Biochemist: The target is a rhodanese domain-containing protein: MIRAGLAALMLMAGPVAAQGVAEPEGYRGEPYRAPVPETLAGAVVVDAMAAHVLWQGGEVAFVDVLPRAPKPANLPAGTIWREKPRLSIPGAVWLPNTGYERIAPETEAYLRDGLAEVTGGDPGHPVLFFCLEDCWMSWNAAKRALEMGYTEVYWFPDGTDGWDFEDYPLEKVEARAGEPGT

The starting nanobody, numbered sequentially along its chain, is: QVQLQESGGGLVQAGGSLRLSCTTSGLTFSIFSLSWFRQAPGEEREFVGAIRLKTGKTDYADSVKGRFTISRDNAKNTFYLQMNSLKTEDTAVYYCAARAFIRGLDFERRVYWGQGTQVTVSS

Structure prediction before any mutation:
Amino acid sequence: MIRAGLAALMLMAGPVAAQGVAEPEGYRGEPYRAPVPETLAGAVVVDAMAAHVLWQGGEVAFVDVLPRAPKPANLPAGTIWREKPRLSIPGAVWLPNTGYERIAPETEAYLRDGLAEVTGGDPGHPVLFFCLEDCWMSWNAAKRALEMGYTEVYWFPDGTDGWDFEDYPLEKVEARAGEPGT
Amino acid sequence: QVQLQESGGGLVQAGGSLRLSCTTSGLTFSIFSLSWFRQAPGEEREFVGAIRLKTGKTDYADSVKGRFTISRDNAKNTFYLQMNSLKTEDTAVYYCAARAFIRGLDFERRVYWGQGTQVTVSS
Repeated sequence: MIRAGLAALMLMAGPVAAQGVAEPEGYRGEPYRAPVPETLAGAVVVDAMAAHVLWQGGEVAFVDVLPRAPKPANLPAGTIWREKPRLSIPGAVWLPNTGYERIAPETEAYLRDGLAEVTGGDPGHPVLFFCLEDCWMSWNAAKRALEMGYTEVYWFPDGTDGWDFEDYPLEKVEARAGEPGT
Repeated sequence: QVQLQESGGGLVQAGGSLRLSCTTSGLTFSIFSLSWFRQAPGEEREFVGAIRLKTGKTDYADSVKGRFTISRDNAKNTFYLQMNSLKTEDTAVYYCAARAFIRGLDFERRVYWGQGTQVTVSS
């Protein structure tokens, strides 16, 4: 069936020169809070409603990869600095800092061990990666999982921002034990 | 059709303040967030901050947290970026963006961009 409506495409899209971000060949570097692609080759991309259906099914491992917030450099001496609690998708396992472009061997092991735990060591077990809207950490971590041989990888690009927009529940999460350099 | 137009850019000394405005029209879709991004010459566009329209919650990049504030005036179809304690590193073209979800048979994400406004912070 031929779509002869080139004008219809023009009307639908509008003047959006920066609408698509290309997938890099490798992993994304700085800046990590930036527009993300619409795709991740080898993964299934989901919005919040689709992620919620997967979550209700109870079989998909939800993996939060939001990085640790940096400590402010200019705190007065004697100030006790606390990170804000991470409010995440209930049941998610939080593996912070595993979505950087380059990660140390101990951070790679942390991701590998965390994924093995939530999948029971089965590379066919479904996993879903997320962080925030406009957050490359989840793209990178999902790509790493694909490179590790996981075969059912979901990427949820809007992360907890999209989840919260739909009024789906959030709960406090602590990072999985064994986080390097803490 | 969706249109976003930034204004309020200009030259300001380090330590100063500037308020950017983004006037919106034609937002007839379910709009998820209104955001500010910036791009310095030779660099990639980076996230500055966002306001989620349903809840009013805001989020900021770590580099601007505590110095920049997003607000909106629904009566004027305008949202703002208040920039305080400006640094030379804040020099960039600032863009506003609207992110919409179009629900239907297929998932589709759309981002609508303004044309940008220059902010220059001199030492």

Structural biologist: Every structure and binding outcome here is a computed prediction rather than a measurement.

Biochemist: Does the first candidate, F101P/I102R in CDR3, retain less affinity than the starting design?

Structural biologist: No, it is predicted to hold more, and it becomes the parent. F101 lay against the target's D158, whereas proline rests on F165. I102 had no consistent partner, but arginine forms salt bridges with the target's E38 and D158, packs against P157 and makes a backbone hydrogen bond to D158. A positive charge plausibly suits this acidic patch, though the two mutations share the credit.

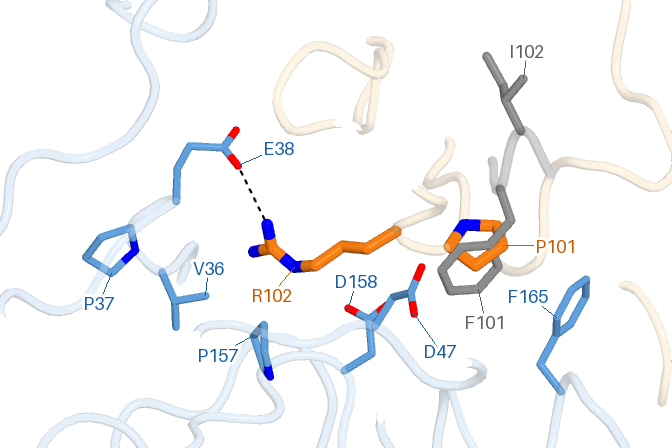
F101P/I102R near target E38, P157, D158 and F165, with the old binder laid onto the new pose, old side chains gray, new ones orange and target residues blue. These views use one predicted model apiece and draw its polar contacts as dashes; a bond that most other predictions lack is treated as absent in the text.

Biochemist: Would F32V/R102Y, in CDR1 and CDR3, bind more weakly than the parent, or more strongly?

Structural biologist: More weakly, by prediction, so the parent stays. F32 touched the target's E133, D161 and F165, while the shorter valine reaches only F165. Tyrosine lies against the target's D47 and gives up both of arginine's salt bridges. Either loss could be responsible.

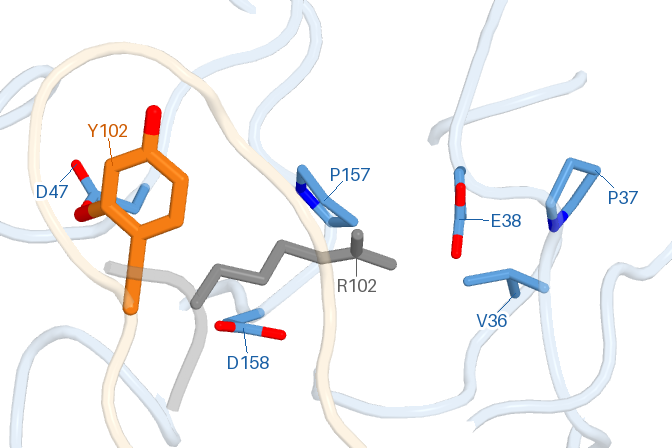
R102Y with target E38, D47, P157 and D158.

Biochemist: With S30D in CDR1, would the binder hold on more firmly?

Structural biologist: No, about as firmly as before in the model, and the parent is unchanged. Serine had no stable contact, and aspartate only grazes the target's F165.

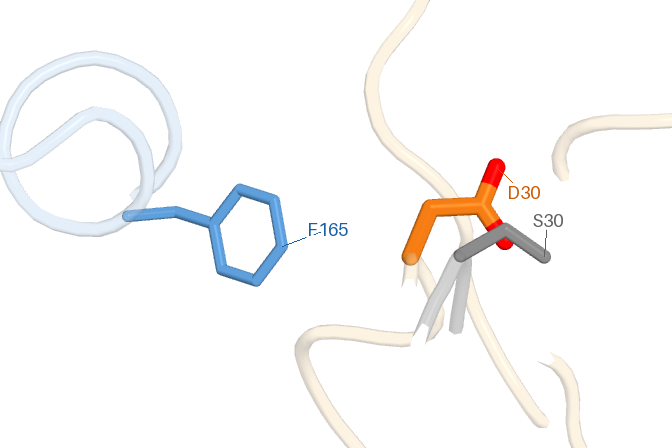
S30D with target F165.

Biochemist: Up, down or flat: how does R52Y/D59F in CDR2 affect binding?

Structural biologist: Predicted binding goes sharply down, and we keep the parent. R52 formed salt bridges with the target's E133 and D161, and D59 with its R33. Neutral rings cannot replace those charge pairs, which may be the trouble, but the candidate has no reliable pose from which to read new contacts.

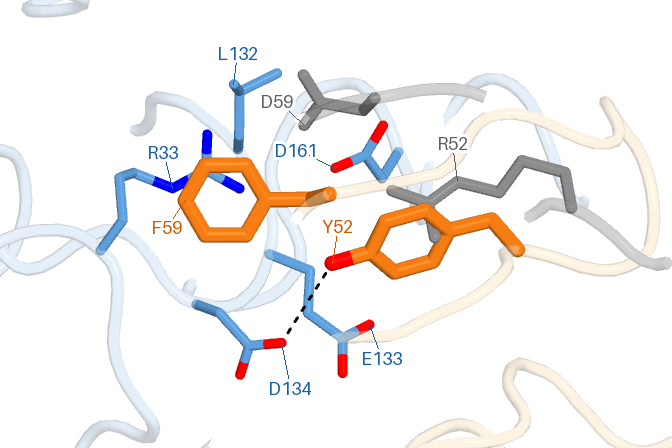
R52Y/D59F with target R33, E133 and D161.

Biochemist: Does F32M retain less affinity than the parent?

Structural biologist: No, it is predicted to hold much more, and it is the new parent. Methionine keeps phenylalanine's contacts with the target's E133 and F165 but drops D161. Meanwhile the binder's R102 trades its D158 salt bridge for a hydrogen bond to the E38 backbone. A long, flexible side chain may fit better than a rigid ring, though the contacts hardly explain so large a gain.

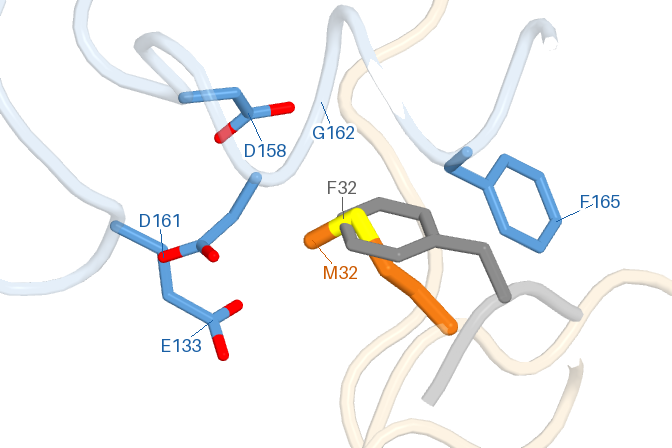
F32M with target E133, D161 and F165.

Biochemist: Would its CDR1 neighbor, I31T, make binding weaker or stronger?

Structural biologist: Probably neither; the predictions are roughly equal, so the parent stands. Isoleucine and threonine both merely brush the target's F165, leaving the added hydroxyl little to do.

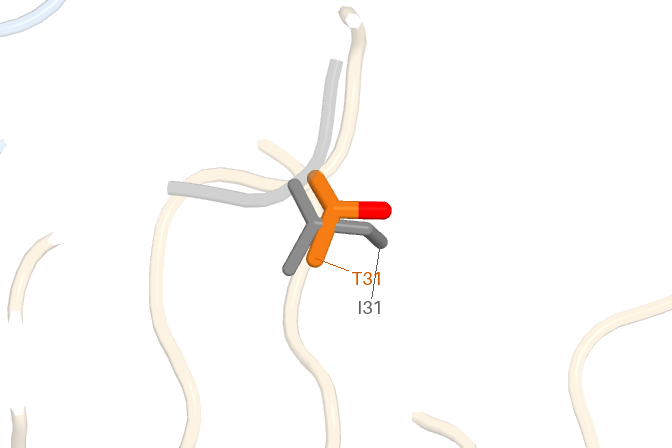
I31T, with no target residue near enough to draw.

Biochemist: With P101F, restoring the original residue, would the grip be firmer?

Structural biologist: No, the modelled grip is far looser, so proline stays. Proline touched only the target's F165, and phenylalanine adds A48 and E166. Yet the binder's R102 loses its hydrogen bonds to the E38 backbone and to D158. I infer that proline shapes the loop for its neighbor, which matters more than extra packing.

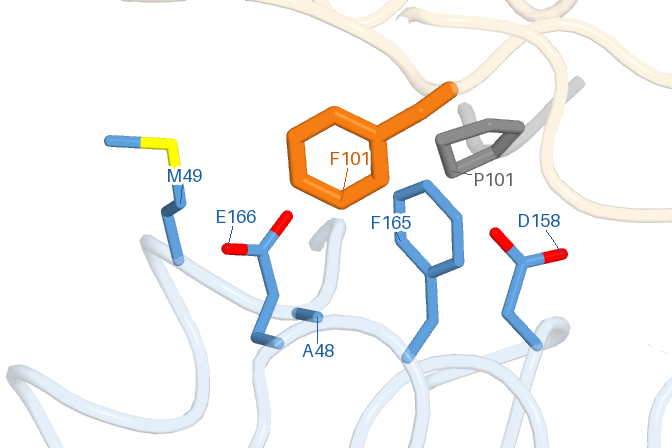
P101F with target A48, F165 and E166.

Biochemist: Up, down or flat for S33K/R102Y, in CDR1 and CDR3?

Structural biologist: Well down in the prediction, and neither is kept. The binder's S33 hydrogen-bonded to the target's E133. Lysine forms salt bridges with E133 and D161, but sits near the target's positive R33, and the binder's R52 loses its own E133 bridge, perhaps through competition. Tyrosine still packs against the target's D47 and P157 but lacks arginine's hydrogen bonds. The blame cannot be divided.

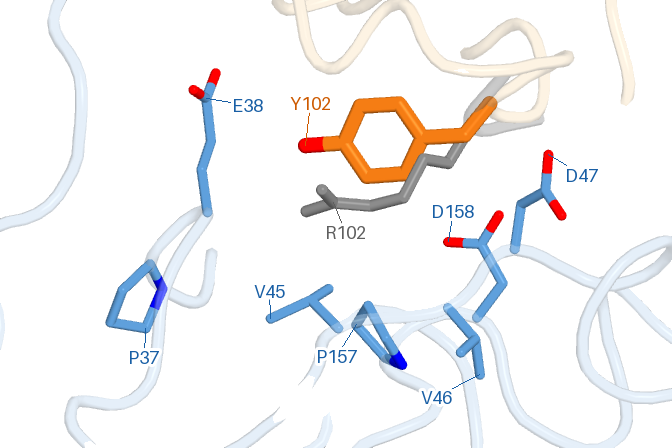
R102Y with target E38, D47, P157 and D158.

Biochemist: Does I31V retain less affinity?

Structural biologist: No, predicted affinity is about the same, and the parent remains. Valine skims the target's F165 just as isoleucine did. The binder's R102 swaps its E38 backbone bond for a D158 salt bridge, apparently an even trade.

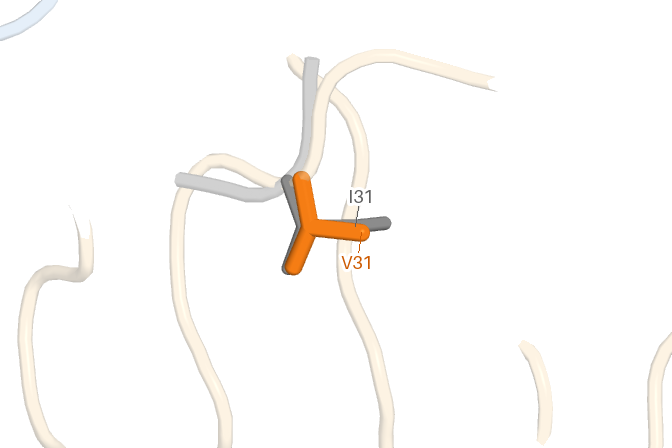
I31V, with no target residue close enough to show.

Biochemist: Would S30W/R52N bind more weakly or more strongly?

Structural biologist: Roughly equally, the model says, so the parent is retained. Tryptophan, like serine, only glances off the target's F165. Asparagine loses arginine's salt bridges to E133 and D161 and hardly reaches D161 or F165. However, the binder's K57 gains a bridge to D164, and R102 one to D158. These may compensate, so a charge at position 52 is not always essential.

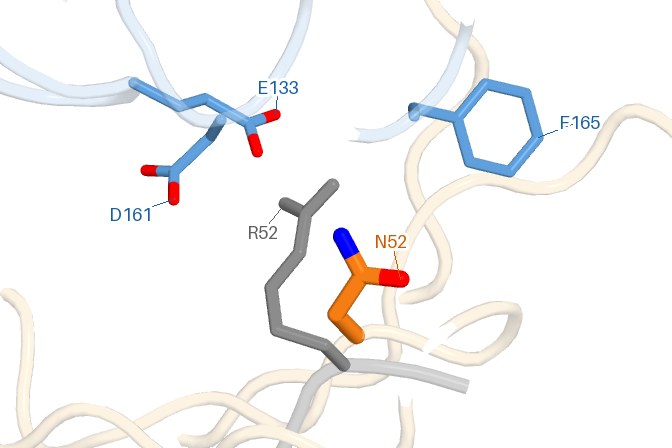
R52N with target E133, D161 and F165.

Biochemist: With R99K in CDR3, would the binder hold on more firmly?

Structural biologist: Yes, more firmly by prediction, and this becomes the parent. Lysine preserves arginine's salt bridges to the target's E133 and D134 and adds packing against E133. The binder's framework F37 also gains contact with A34, and K57 bridges to D164. The slimmer charged tip may let the surfaces settle together better.

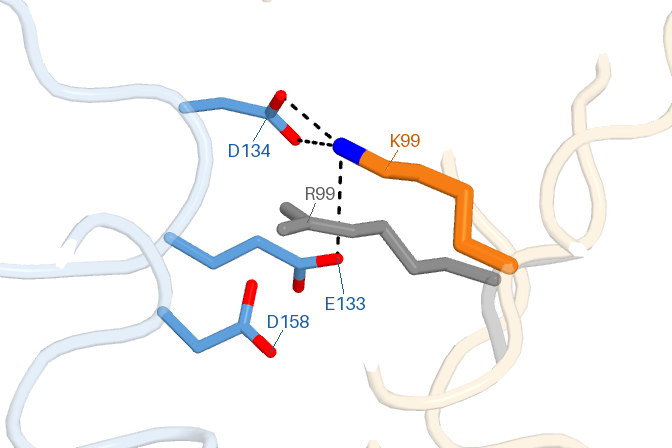
R99K with target E133, D134 and D158.

Biochemist: Up, down or flat for I31T on this parent?

Structural biologist: Flat, as computed, so it is not adopted. Either residue just grazes the target's F165. Some contacts elsewhere lapse, including the salt bridge from the binder's E44 to the target's R28, without evident cost.

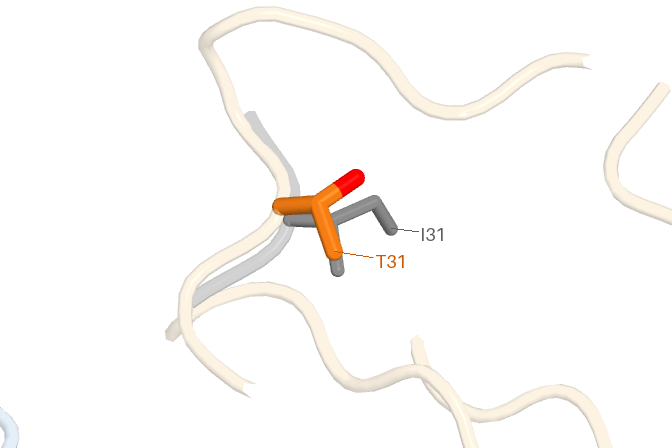
I31T, with no target residue within drawing range.

Biochemist: Does I31T/R52K retain less affinity than the parent?

Structural biologist: Yes, far less in the prediction, and the parent stays. The pose shifts, and neither new residue keeps a consistent contact. Position 52 loses its salt bridges to the target's E133 and D161, and the binder's K57 loses D164. I31T alone was neutral, which points to the lysine or the combination.

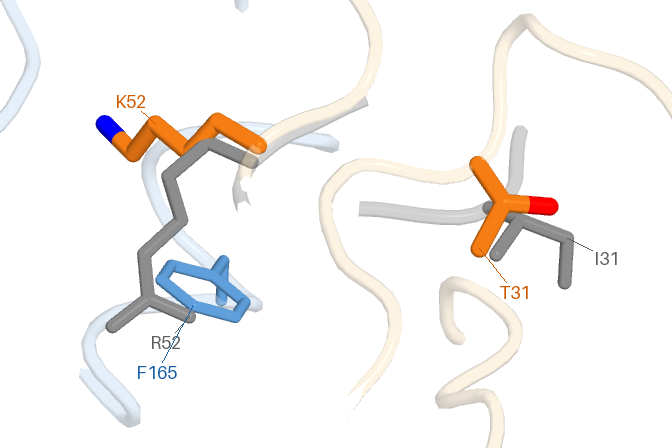
I31T/R52K near target F165, with the old binder laid onto the new pose.

Biochemist: Would R52K alone bind more weakly or more strongly?

Structural biologist: Probably neither; it is modelled as roughly equal, and arginine stays. Lysine keeps both salt bridges, to the target's E133 and D161, and avoids arginine's closeness to the target's R33. Each mutation is thus tolerated separately, and the contacts do not explain why the pair fares so poorly.

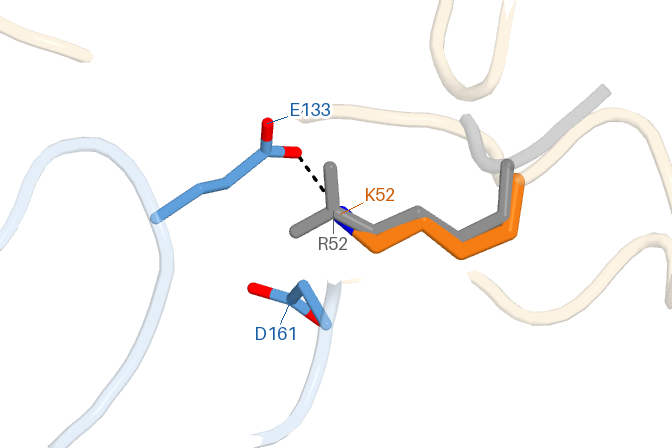
R52K with target E133 and D161.

Biochemist: With S30D on the present parent, would the hold be firmer?

Structural biologist: No, it is predicted to be far weaker, with no trustworthy pose, so serine stays. Serine only brushed the target's F165. Repulsion from this acidic surface is conceivable, but S30D was neutral before F32M and R99K came in, so charge alone does not explain it.

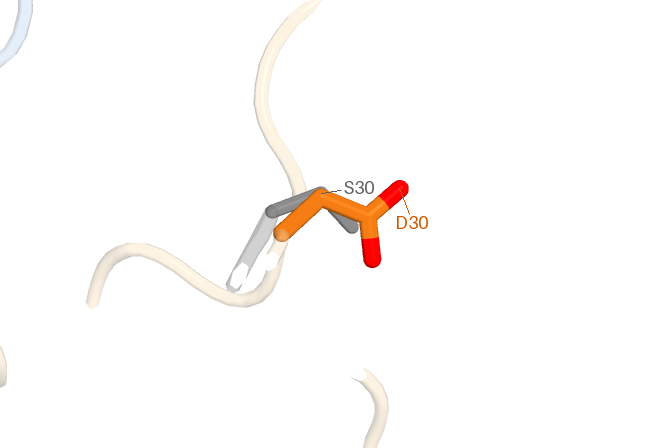
S30D laid onto the parent's pose, with no target residue near enough to draw.

Biochemist: Which design is best overall?

Structural biologist: The one carrying F32M/R99K/F101P/I102R, which has a confidently modelled interface and is predicted to bind far better than the start: QVQLQESGGGLVQAGGSLRLSCTTSGLTFSIMSLSWFRQAPGEEREFVGAIRLKTGKTDYADSVKGRFTISRDNAKNTFYLQMNSLKTEDTAVYYCAAKAPRRGLDFERRVYWGQGTQVTVSS

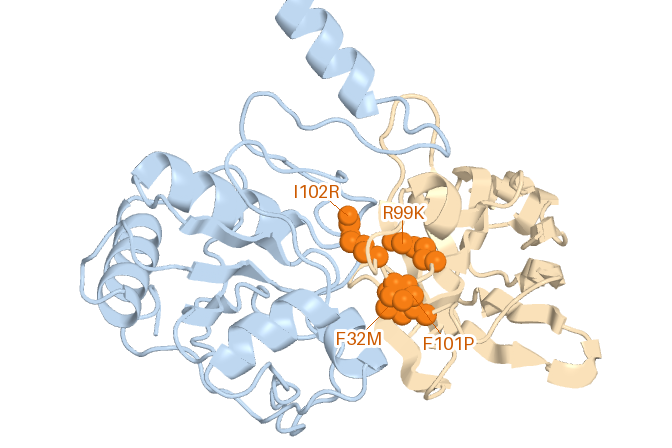
The whole final complex, with the target pale blue, the binder pale orange and side chains that differ from the start as orange spheres.

Biochemist: What does this target want from a binder?

Structural biologist: The predictions favor well-placed positive charges against its acidic surface: lysine at binder position 99 for the target's E133 and D134, arginine at 102 for E38 and D158, and arginine or lysine at 52 for E133 and D161, although that charge can sometimes be spared. Against the target's F165, they favor flexible methionine at 32 and compact proline at 101. The binder's small S33 supplies a hydrogen bond to E133.

Other contacts are present but were not tested individually. The binder's K54, K57 and R103 pair with the target's D167, D164 and E166, and its E44 and D59 with R28 and R33. Framework aromatics F37, F47 and W113 cover the target's stretch from R33 to P35.

The predictions argue against phenylalanine at 101 and against the pairs F32V/R102Y, S33K/R102Y and R52Y/D59F. Positions 30 and 31 offer no predicted gain, and on the final design S30D and I31T/R52K are best avoided, since a mutation tolerated in one setting can be costly in another.